The starting design is an antibody Fv directed at a DUF2218 domain-containing protein from Alphaproteobacteria. Its CDR-H2 loop lies against target helices and neighbouring loops, while CDR-L1 reaches across to the strands. All structures and binding effects described here are computed, not measured in a laboratory.

Target sequence: MTETLTYQTGTFTTDHASKYLQQLCKHFAHKIEVEYDPSSARMALPTGPATLAADGDRLTARISGADDAALDRARHIIDDHLKRFAHRENFEAMDWQAA

Starting design: VH: EVQLVQSGAEVKKPGASVKVSCKASGYTFTDYAMHWVRQAPGQGLEWIGGIYPYFDIAFYRRKFQGRVTMTADTSTSTVYMELSSLRSEDTAVYYCARNRTRKGLTPGYWGQGTLVTVSS VL: DVQVTQSPSSLSASVGDRVTITCRSSQSVSRFGFKKRVSWYLHKPGKAPQLLIYEDSKRASGVPDRFSGSGSGTDFTLTISSLQPEDFATYYCQQYLASLITFGQGTKVEIK

Here is the predicted structure of the unmutated complex.
Amino acid sequence: MTETLTYQTGTFTTDHASKYLQQLCKHFAHKIEVEYDPSSARMALPTGPATLAADGDRLTARISGADDAALDRARHIIDDHLKRFAHRENFEAMDWQAA
Amino acid sequence: EVQLVQSGAEVKKPGASVKVSCKASGYTFTDYAMHWVRQAPGQGLEWIGGIYPYFDIAFYRRKFQGRVTMTADTSTSTVYMELSSLRSEDTAVYYCARNRTRKGLTPGYWGQGTLVTVSS
Amino acid sequence: DVQVTQSPSSLSASVGDRVTITCRSSQSVSRFGFKKRVSWYLHKPGKAPQLLIYEDSKRASGVPDRFSGSGSGTDFTLTISSLQPEDFATYYCQQYLASLITFGQGTKVEIK
Repeated sequence: MTETLTYQTGTFTTDHASKYLQQLCKHFAHKIEVEYDPSSARMALPTGPATLAADGDRLTARISGADDAALDRARHIIDDHLKRFAHRENFEAMDWQAA
Repeated sequence: EVQLVQSGAEVKKPGASVKVSCKASGYTFTDYAMHWVRQAPGQGLEWIGGIYPYFDIAFYRRKFQGRVTMTADTSTSTVYMELSSLRSEDTAVYYCARNRTRKGLTPGYWGQGTLVTVSS
Repeated sequence: DVQVTQSPSSLSASVGDRVTITCRSSQSVSRFGFKKRVSWYLHKPGKAPQLLIYEDSKRASGVPDRFSGSGSGTDFTLTISSLQPEDFATYYCQQYLASLITFGQGTKVEIK
């Protein structure tokens, strides 16, 4: 029986998309498995695998989880850390959309 | 020196719950995942789940989803595993095990084990 | 969950024999490109499991040279090059893939 994950995608428009991608990855690289370059990343969050993409002025996060509780925790992990990194832009949360 | 000290043996009736503790010392508690693994008599090792204290997030094997809760108390450097709706097949030795390193998922430092017996 | 199968379930061997245990899984990589990693444990009754090999082939601290791990993809092997009396135990492979851990069912090694 194949494990089923559900997904959500968050977006954040910023001139610093690559900078924030790399800050997130650098921070988490000592906690979980992370692979990244300036434009793309994958992270083994405890809630499920996640990816990041920086494309021009857009930072995109795609998160996964077995249920809504896992997705909610994953959203908070991303948003809470971006609040710290992007405080000068008054960041509060990514624009999260269901898959 | 990493040490994991678990709570003592428990005897329970079917349908009850059990909560096993694992007190950690000798390292920075929030830097490492903690796993729970059990072995029933005559059976192999079975991973139940784990918790990342830094994230305050638990993750469970699907088989146990809905019956297990793992929590961490950073003020006492203690993790807990609670298993509910106990059945006789839940009789096992339960181990906590700290991840070997900060990342990856390899139980590397083990507690002494806690025998949980479920009998009518 | 990913399926993990060990072979053999049990074996008998003499001191000095070369012993090979295999671990096979249903998947080699996750949907997100994470690589599977395999560890090997020794377990004796009444004691906690002891880590022997991690990340496929790296020996844990204090583990003798006679233990080695190898393999890739879906197939991994623990080899004991010259079995010693203290190596009588049950051996488990353990894999992880992203955030999921699975143990093999175990291989009991008995010394003749």

Numbering runs sequentially along each chain; binder residues carry VH or VL, and unlabelled residues belong to the target. VH Y52, VH Y54, VH F55 and VH I57 form a largely aromatic patch, beside a salt bridge from VH D31 to K31. VL F32 and VL F34 cover the strand region, and VL Y96 hydrogen-bonds to E33. Each round is compared with the parent sequence, the best design so far.

## Round 1: VH Y52F

VH Y52 rests against I32 and P46. Carrying phenylalanine here, the Fv is probably a weaker binder than the parent sequence. No reliable pose emerges, and the original contacts do not explain why the hydroxyl matters.

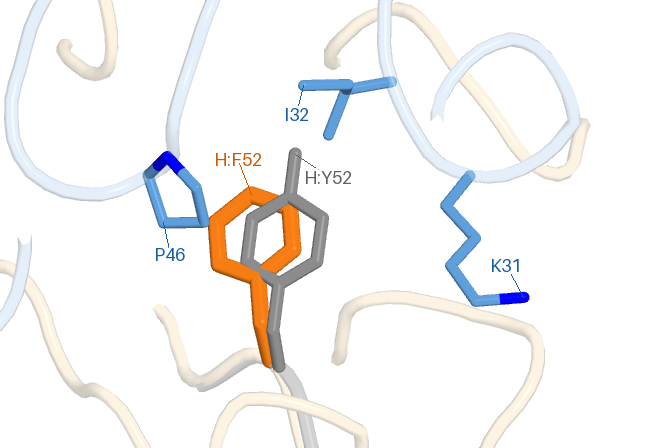
VH Y52F near K31, I32 and P46, with the old side chain gray, the new one orange and target residues blue. Here and below, any dashes link polar atoms that lie close in one sampled model; the text follows the consensus of the predictions, so the two can differ.

## Round 2: VL R31V + VL A98L

VL R31 grazes Y7, and VL A98 just reaches A44 and P49. With the parent sequence as the baseline, the pair raises predicted affinity, and both changes are kept. The valine meets M1 and the leucine settles against A44 and P49, although VL F32 leaves T51. Added nonpolar contact may help, but neither change can be credited alone.

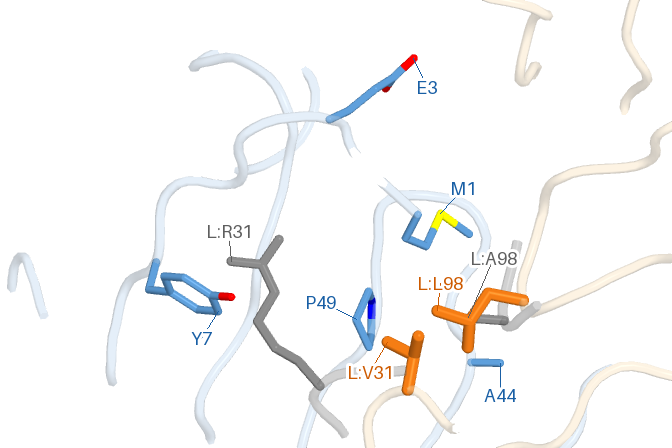
VL R31V + VL A98L with M1, E3, Y7, A44 and P49.

## Round 3: VH K103H

VH K103 leans on I32. The takeaway for histidine: predicted binding holds steady, so lysine stays. Histidine also reaches I32, suggesting that this contact does not require lysine.

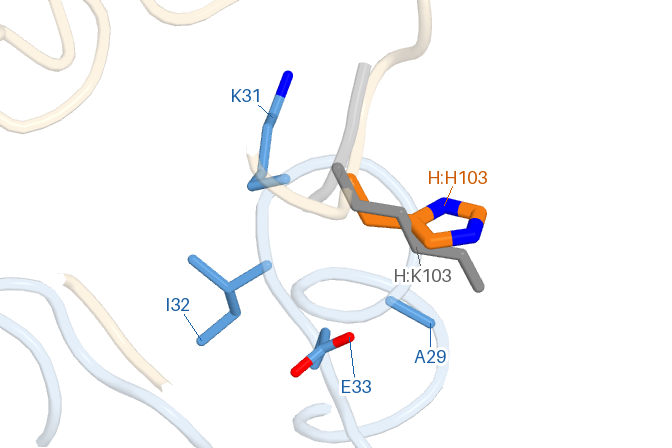
VH K103H beside A29, K31, I32 and E33.

## Round 4: VH Y54F + VH K103S

VH Y54 hydrogen-bonds to H27 and H81 and lies against K31; VH K103 touches I32. With both changes, the Fv probably binds far more weakly than the parent sequence. Its placement is uncertain. Losing the tyrosine hydroxyl is a plausible cause, though this round cannot separate the two changes.

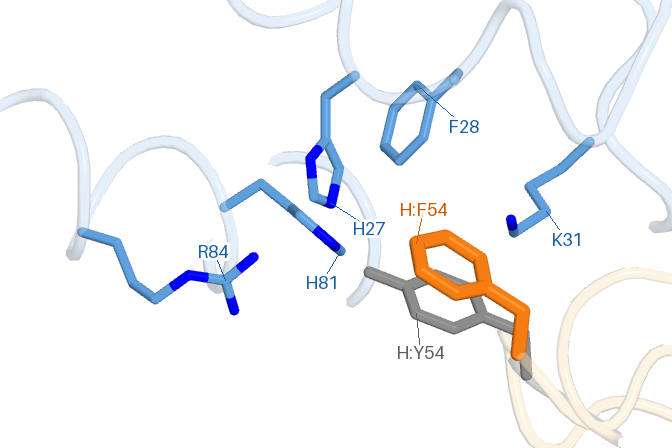
VH Y54F among H27, F28, K31, H81 and R84.

## Round 5: VH R100Y + VH K103S

VH R100 has no lasting target contact, while VH K103 meets I32. Relative to the parent sequence, this pair raises computed affinity and is carried forward. Serine retains the I32 contact, and tyrosine makes no consistent one. Elsewhere, VL Y96 gains packing against E33 and VH I57 leaves I77. These shifts do not clearly explain the gain, but the serine's acceptance here points to VH Y54F as the likelier problem in round 4.

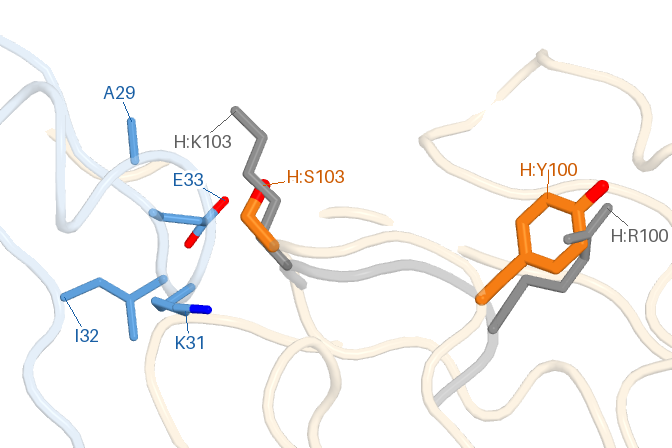
VH R100Y + VH K103S with A29, K31, I32 and E33.

## Round 6: VL F34R

VL F34 nestles against E33, R42, M43 and A44. The takeaway for arginine: modelled binding deteriorates sharply. It only brushes E33 and E35, while VL F32 takes up contact with R42, M43 and A44. A flexible, charged side chain seems a poor substitute for the broad nonpolar ring.

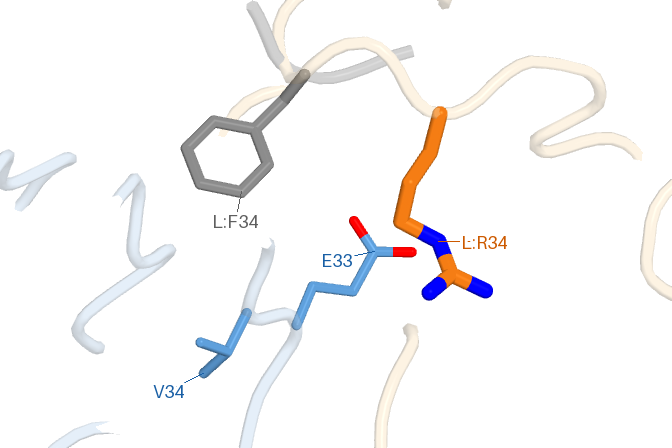
VL F34R near E33 and V34, with the old binder laid onto the new pose.

## Round 7: VH G104N + VL F34Q

VH G104 skims E33, and VL F34 covers E33 and R42 through A44. Carrying both changes, the Fv is probably a much weaker binder than the parent sequence. The model cannot place it reliably. The result fits a need for the ring at VL 34, though replacing glycine could also strain CDR-H3.

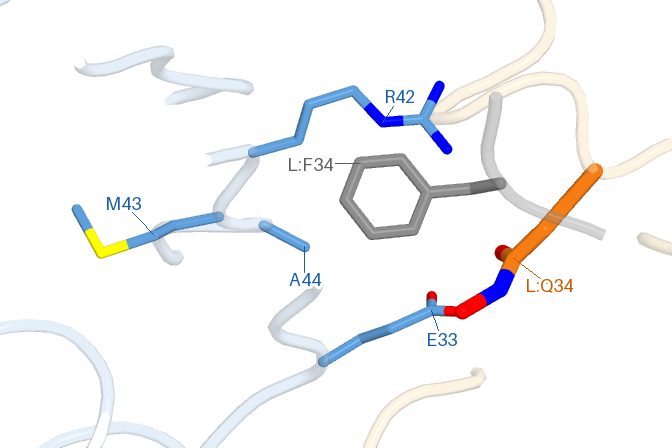
VL F34Q with E33, R42, M43 and A44.

## Round 8: VH Y54E + VL G33E

VH Y54 bonds to H27 and H81 and presses against K31 and H81; VL G33 lightly contacts R42. Against the parent sequence, the two glutamates greatly lower predicted affinity. No dependable pose results. Glutamate probably cannot reproduce tyrosine's reach and flat packing surface, but the VL change may contribute too.

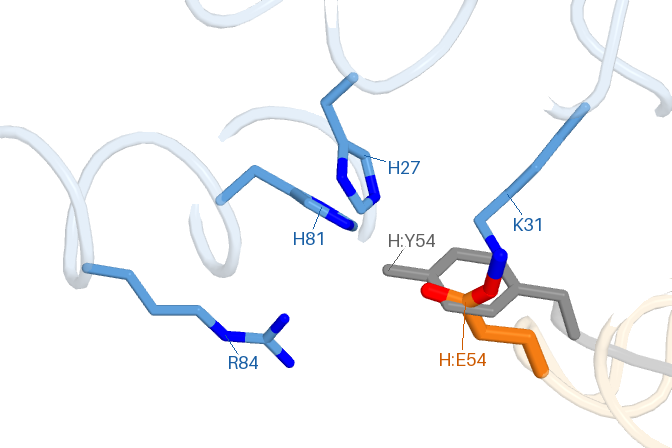
VH Y54E with H27, K31, H81 and R84.

## Round 9: VL L98Q

VL L98 now sits against A44. The takeaway for glutamine: expected binding is about the same, and leucine remains. Glutamine only grazes P49, and VL Y96 loses its hydrogen bond and packing with E33. Neither those contacts nor the leucine appears essential in this setting.

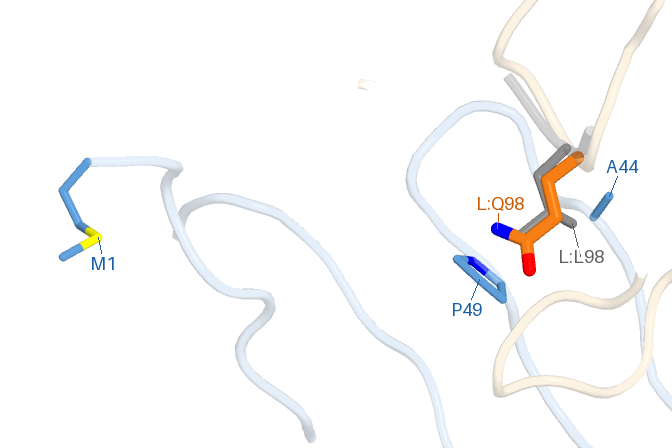
VL L98Q with M1, A44 and P49.

## Round 10: VH Y54F + VH I57V

VH Y54 links H27 and H81, while VH I57 contacts P46 and R73. With this pair, the Fv probably binds much more weakly than the parent sequence. Phenylalanine fits against H27, K31 and H81 but loses the hydrogen bonds; valine keeps P46 and trades R73 for T47. Together with round 4, this suggests that the hydroxyl matters, although VH Y54F is not tested alone.

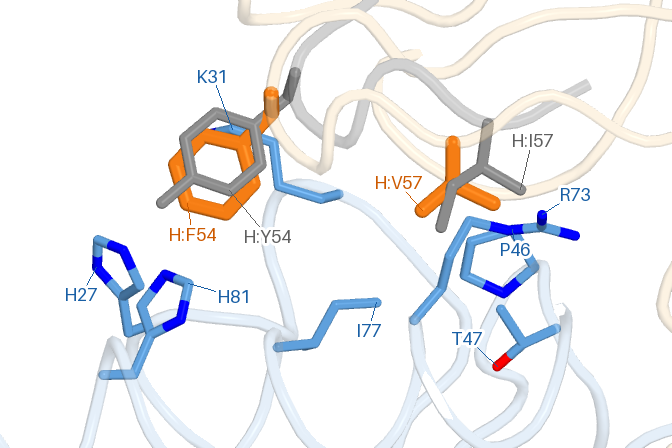
VH Y54F + VH I57V with H27, K31, P46, T47, R73, I77 and H81.

## Round 11: VL V31P

VL V31 no longer holds a steady target contact. With the parent sequence as the baseline, proline lowers modelled affinity. It makes no lasting contact either, so the cost may come from restricting the backbone just before VL F32 and VL F34.

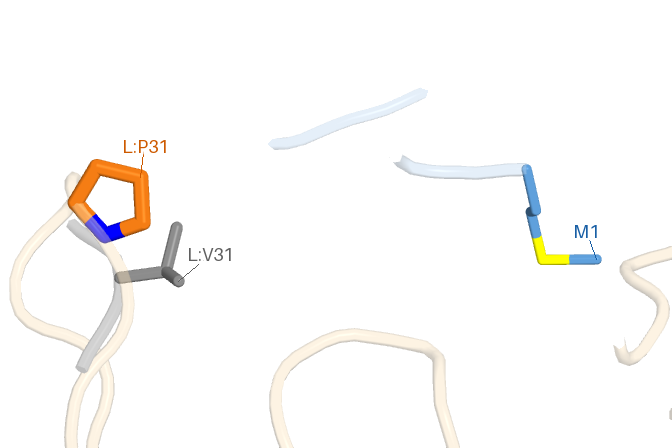
VL V31P with M1.

## Round 12: VH F55I

VH F55 lies among F28, K31, P46 and I77. The takeaway for isoleucine: predicted binding deteriorates severely. The pose is unresolved, but a smaller, branched side chain probably cannot span this patch, however hydrophobic it is.

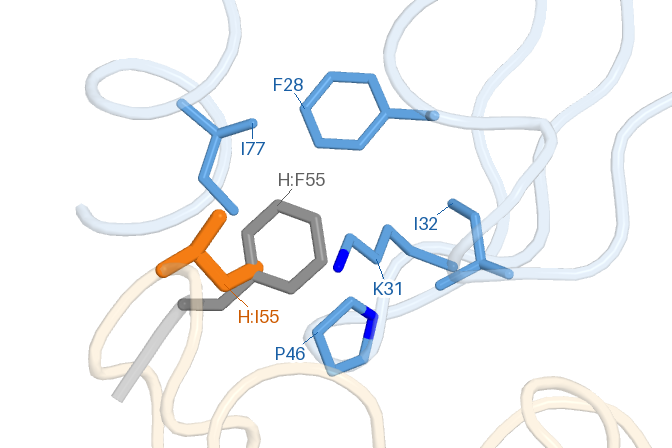
VH F55I among F28, K31, I32, P46 and I77.

## Round 13: VL S99N

VL S99 makes glancing contact with P46. Carrying asparagine, the Fv is probably a far stronger binder than the parent sequence, and the change is adopted. Asparagine itself still only skims P46, but VL F32 gains contact with L5 and the VL G33 backbone hydrogen-bonds to R42. The benefit may be indirect, through the positioning of CDR-L1.

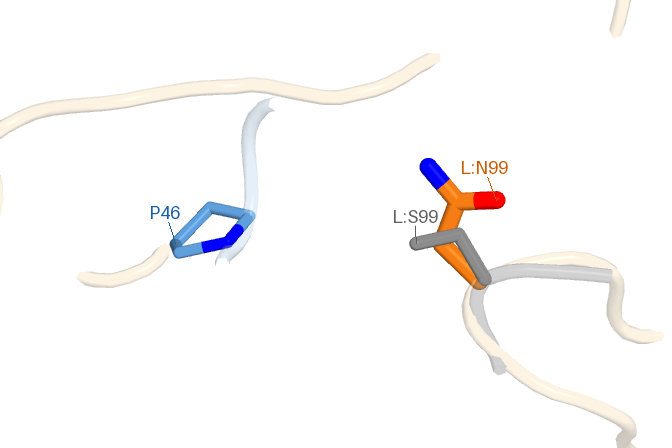
VL S99N beside P46.

## Round 14: VH Y52A + VL G33Y

VH Y52 covers I32 and P46, and VL G33 makes its backbone bond to R42. Relative to the parent sequence, the pair sharply lowers computed affinity. Alanine scarcely reaches P46. The new tyrosine rests on R42, while VL F32 takes over the backbone bond and leaves L5. Lost packing at VH 52 and a rearranged CDR-L1 could both contribute.

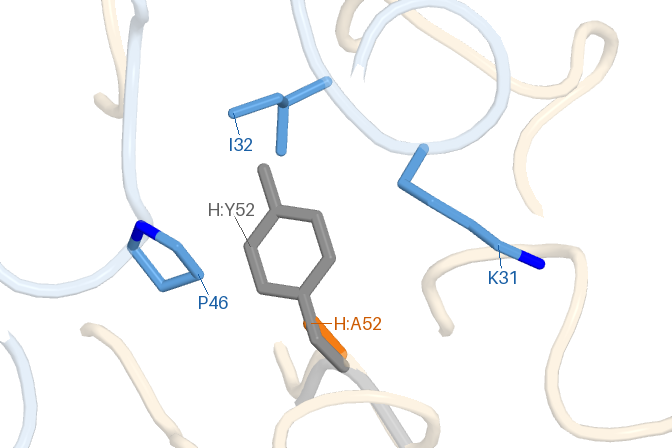
VH Y52A near K31, I32 and P46.

## Round 15: VL V31P

With VL N99 in place, VL V31 still lacks a stable contact. The takeaway for proline in this background: predicted binding deteriorates again. Proline does not engage the target, though VL F32 gains contact with Y7 and a backbone bond to R42. The contacts do not explain the loss; backbone restriction remains plausible.

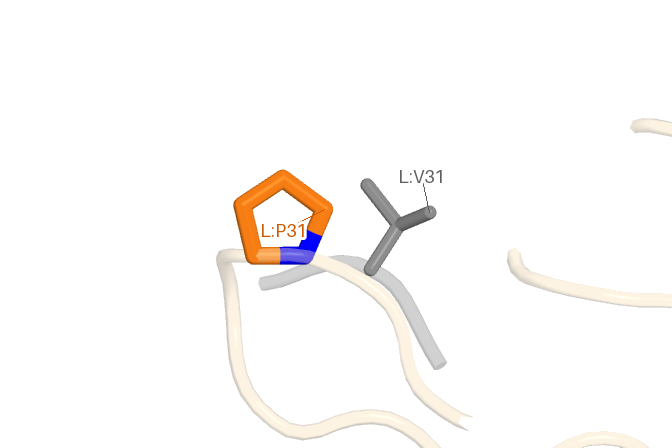
VL V31P, with no target residue close enough to be drawn.

## Round 16: VH A58G + VH R102G

VH A58 has no persistent contact, and VH R102 lies against H30. Carrying both glycines, the Fv probably binds about as well as the parent sequence, which is retained. VH G58 stays uninvolved, and VH G102 brushes H30, K31 and I32. VH F55 loses K31 but gains a backbone bond to R73, and VL L100 meets M1, so gains and losses may cancel.

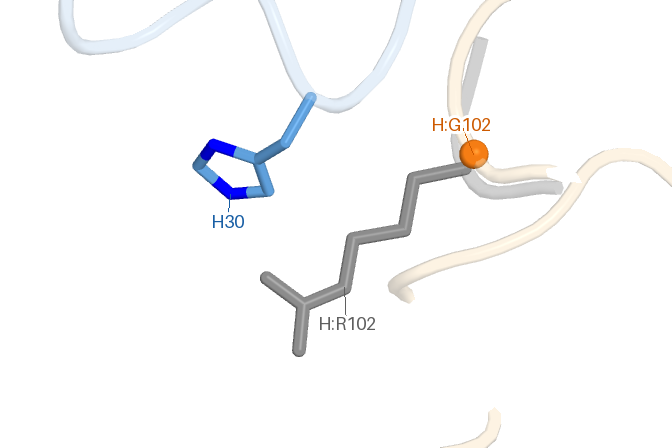
VH R102G beside H30.

## What the target wants

The best design carries VH R100Y + VH K103S + VL R31V + VL A98L + VL S99N. It is predicted to bind far better than the start, with a confidently modelled interface.

Final design: VH: EVQLVQSGAEVKKPGASVKVSCKASGYTFTDYAMHWVRQAPGQGLEWIGGIYPYFDIAFYRRKFQGRVTMTADTSTSTVYMELSSLRSEDTAVYYCARNYTRSGLTPGYWGQGTLVTVSS VL: DVQVTQSPSSLSASVGDRVTITCRSSQSVSVFGFKKRVSWYLHKPGKAPQLLIYEDSKRASGVPDRFSGSGSGTDFTLTISSLQPEDFATYYCQQYLLNLITFGQGTKVEIK

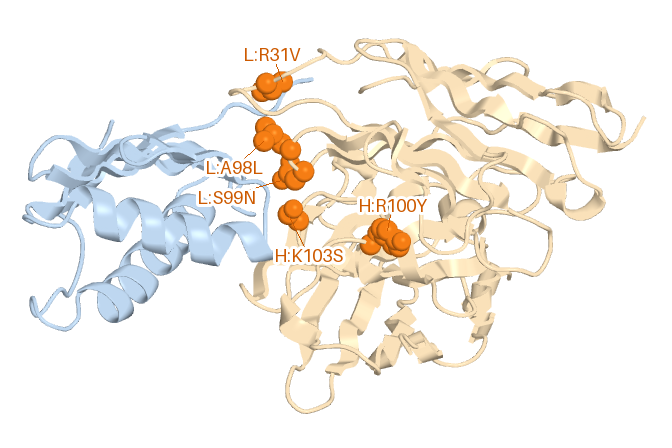
The final complex, with the target pale blue, the binder pale orange and side chains that differ from the start as orange spheres.

The predictions favor an aromatic core: tyrosine at VH 52 against I32 and P46, tyrosine at VH 54 to hydrogen-bond with H27 and H81, phenylalanine at VH 55 across F28, K31, P46 and I77, and phenylalanine at VL 34 over E33 and R42 through A44. Around it, the favored design keeps the VH D31 salt bridge, isoleucine at VH 57, phenylalanine at VL 32 and glycine at VL 33. Asparagine is strongly preferred to serine at VL 99, despite little direct contact.

The predictions leave room for variation at VH 58, VH 102, VH 103 and VL 98. They disfavor proline at VL 31, removing the core tyrosines' hydroxyls, and replacing the core rings with smaller, polar or charged side chains.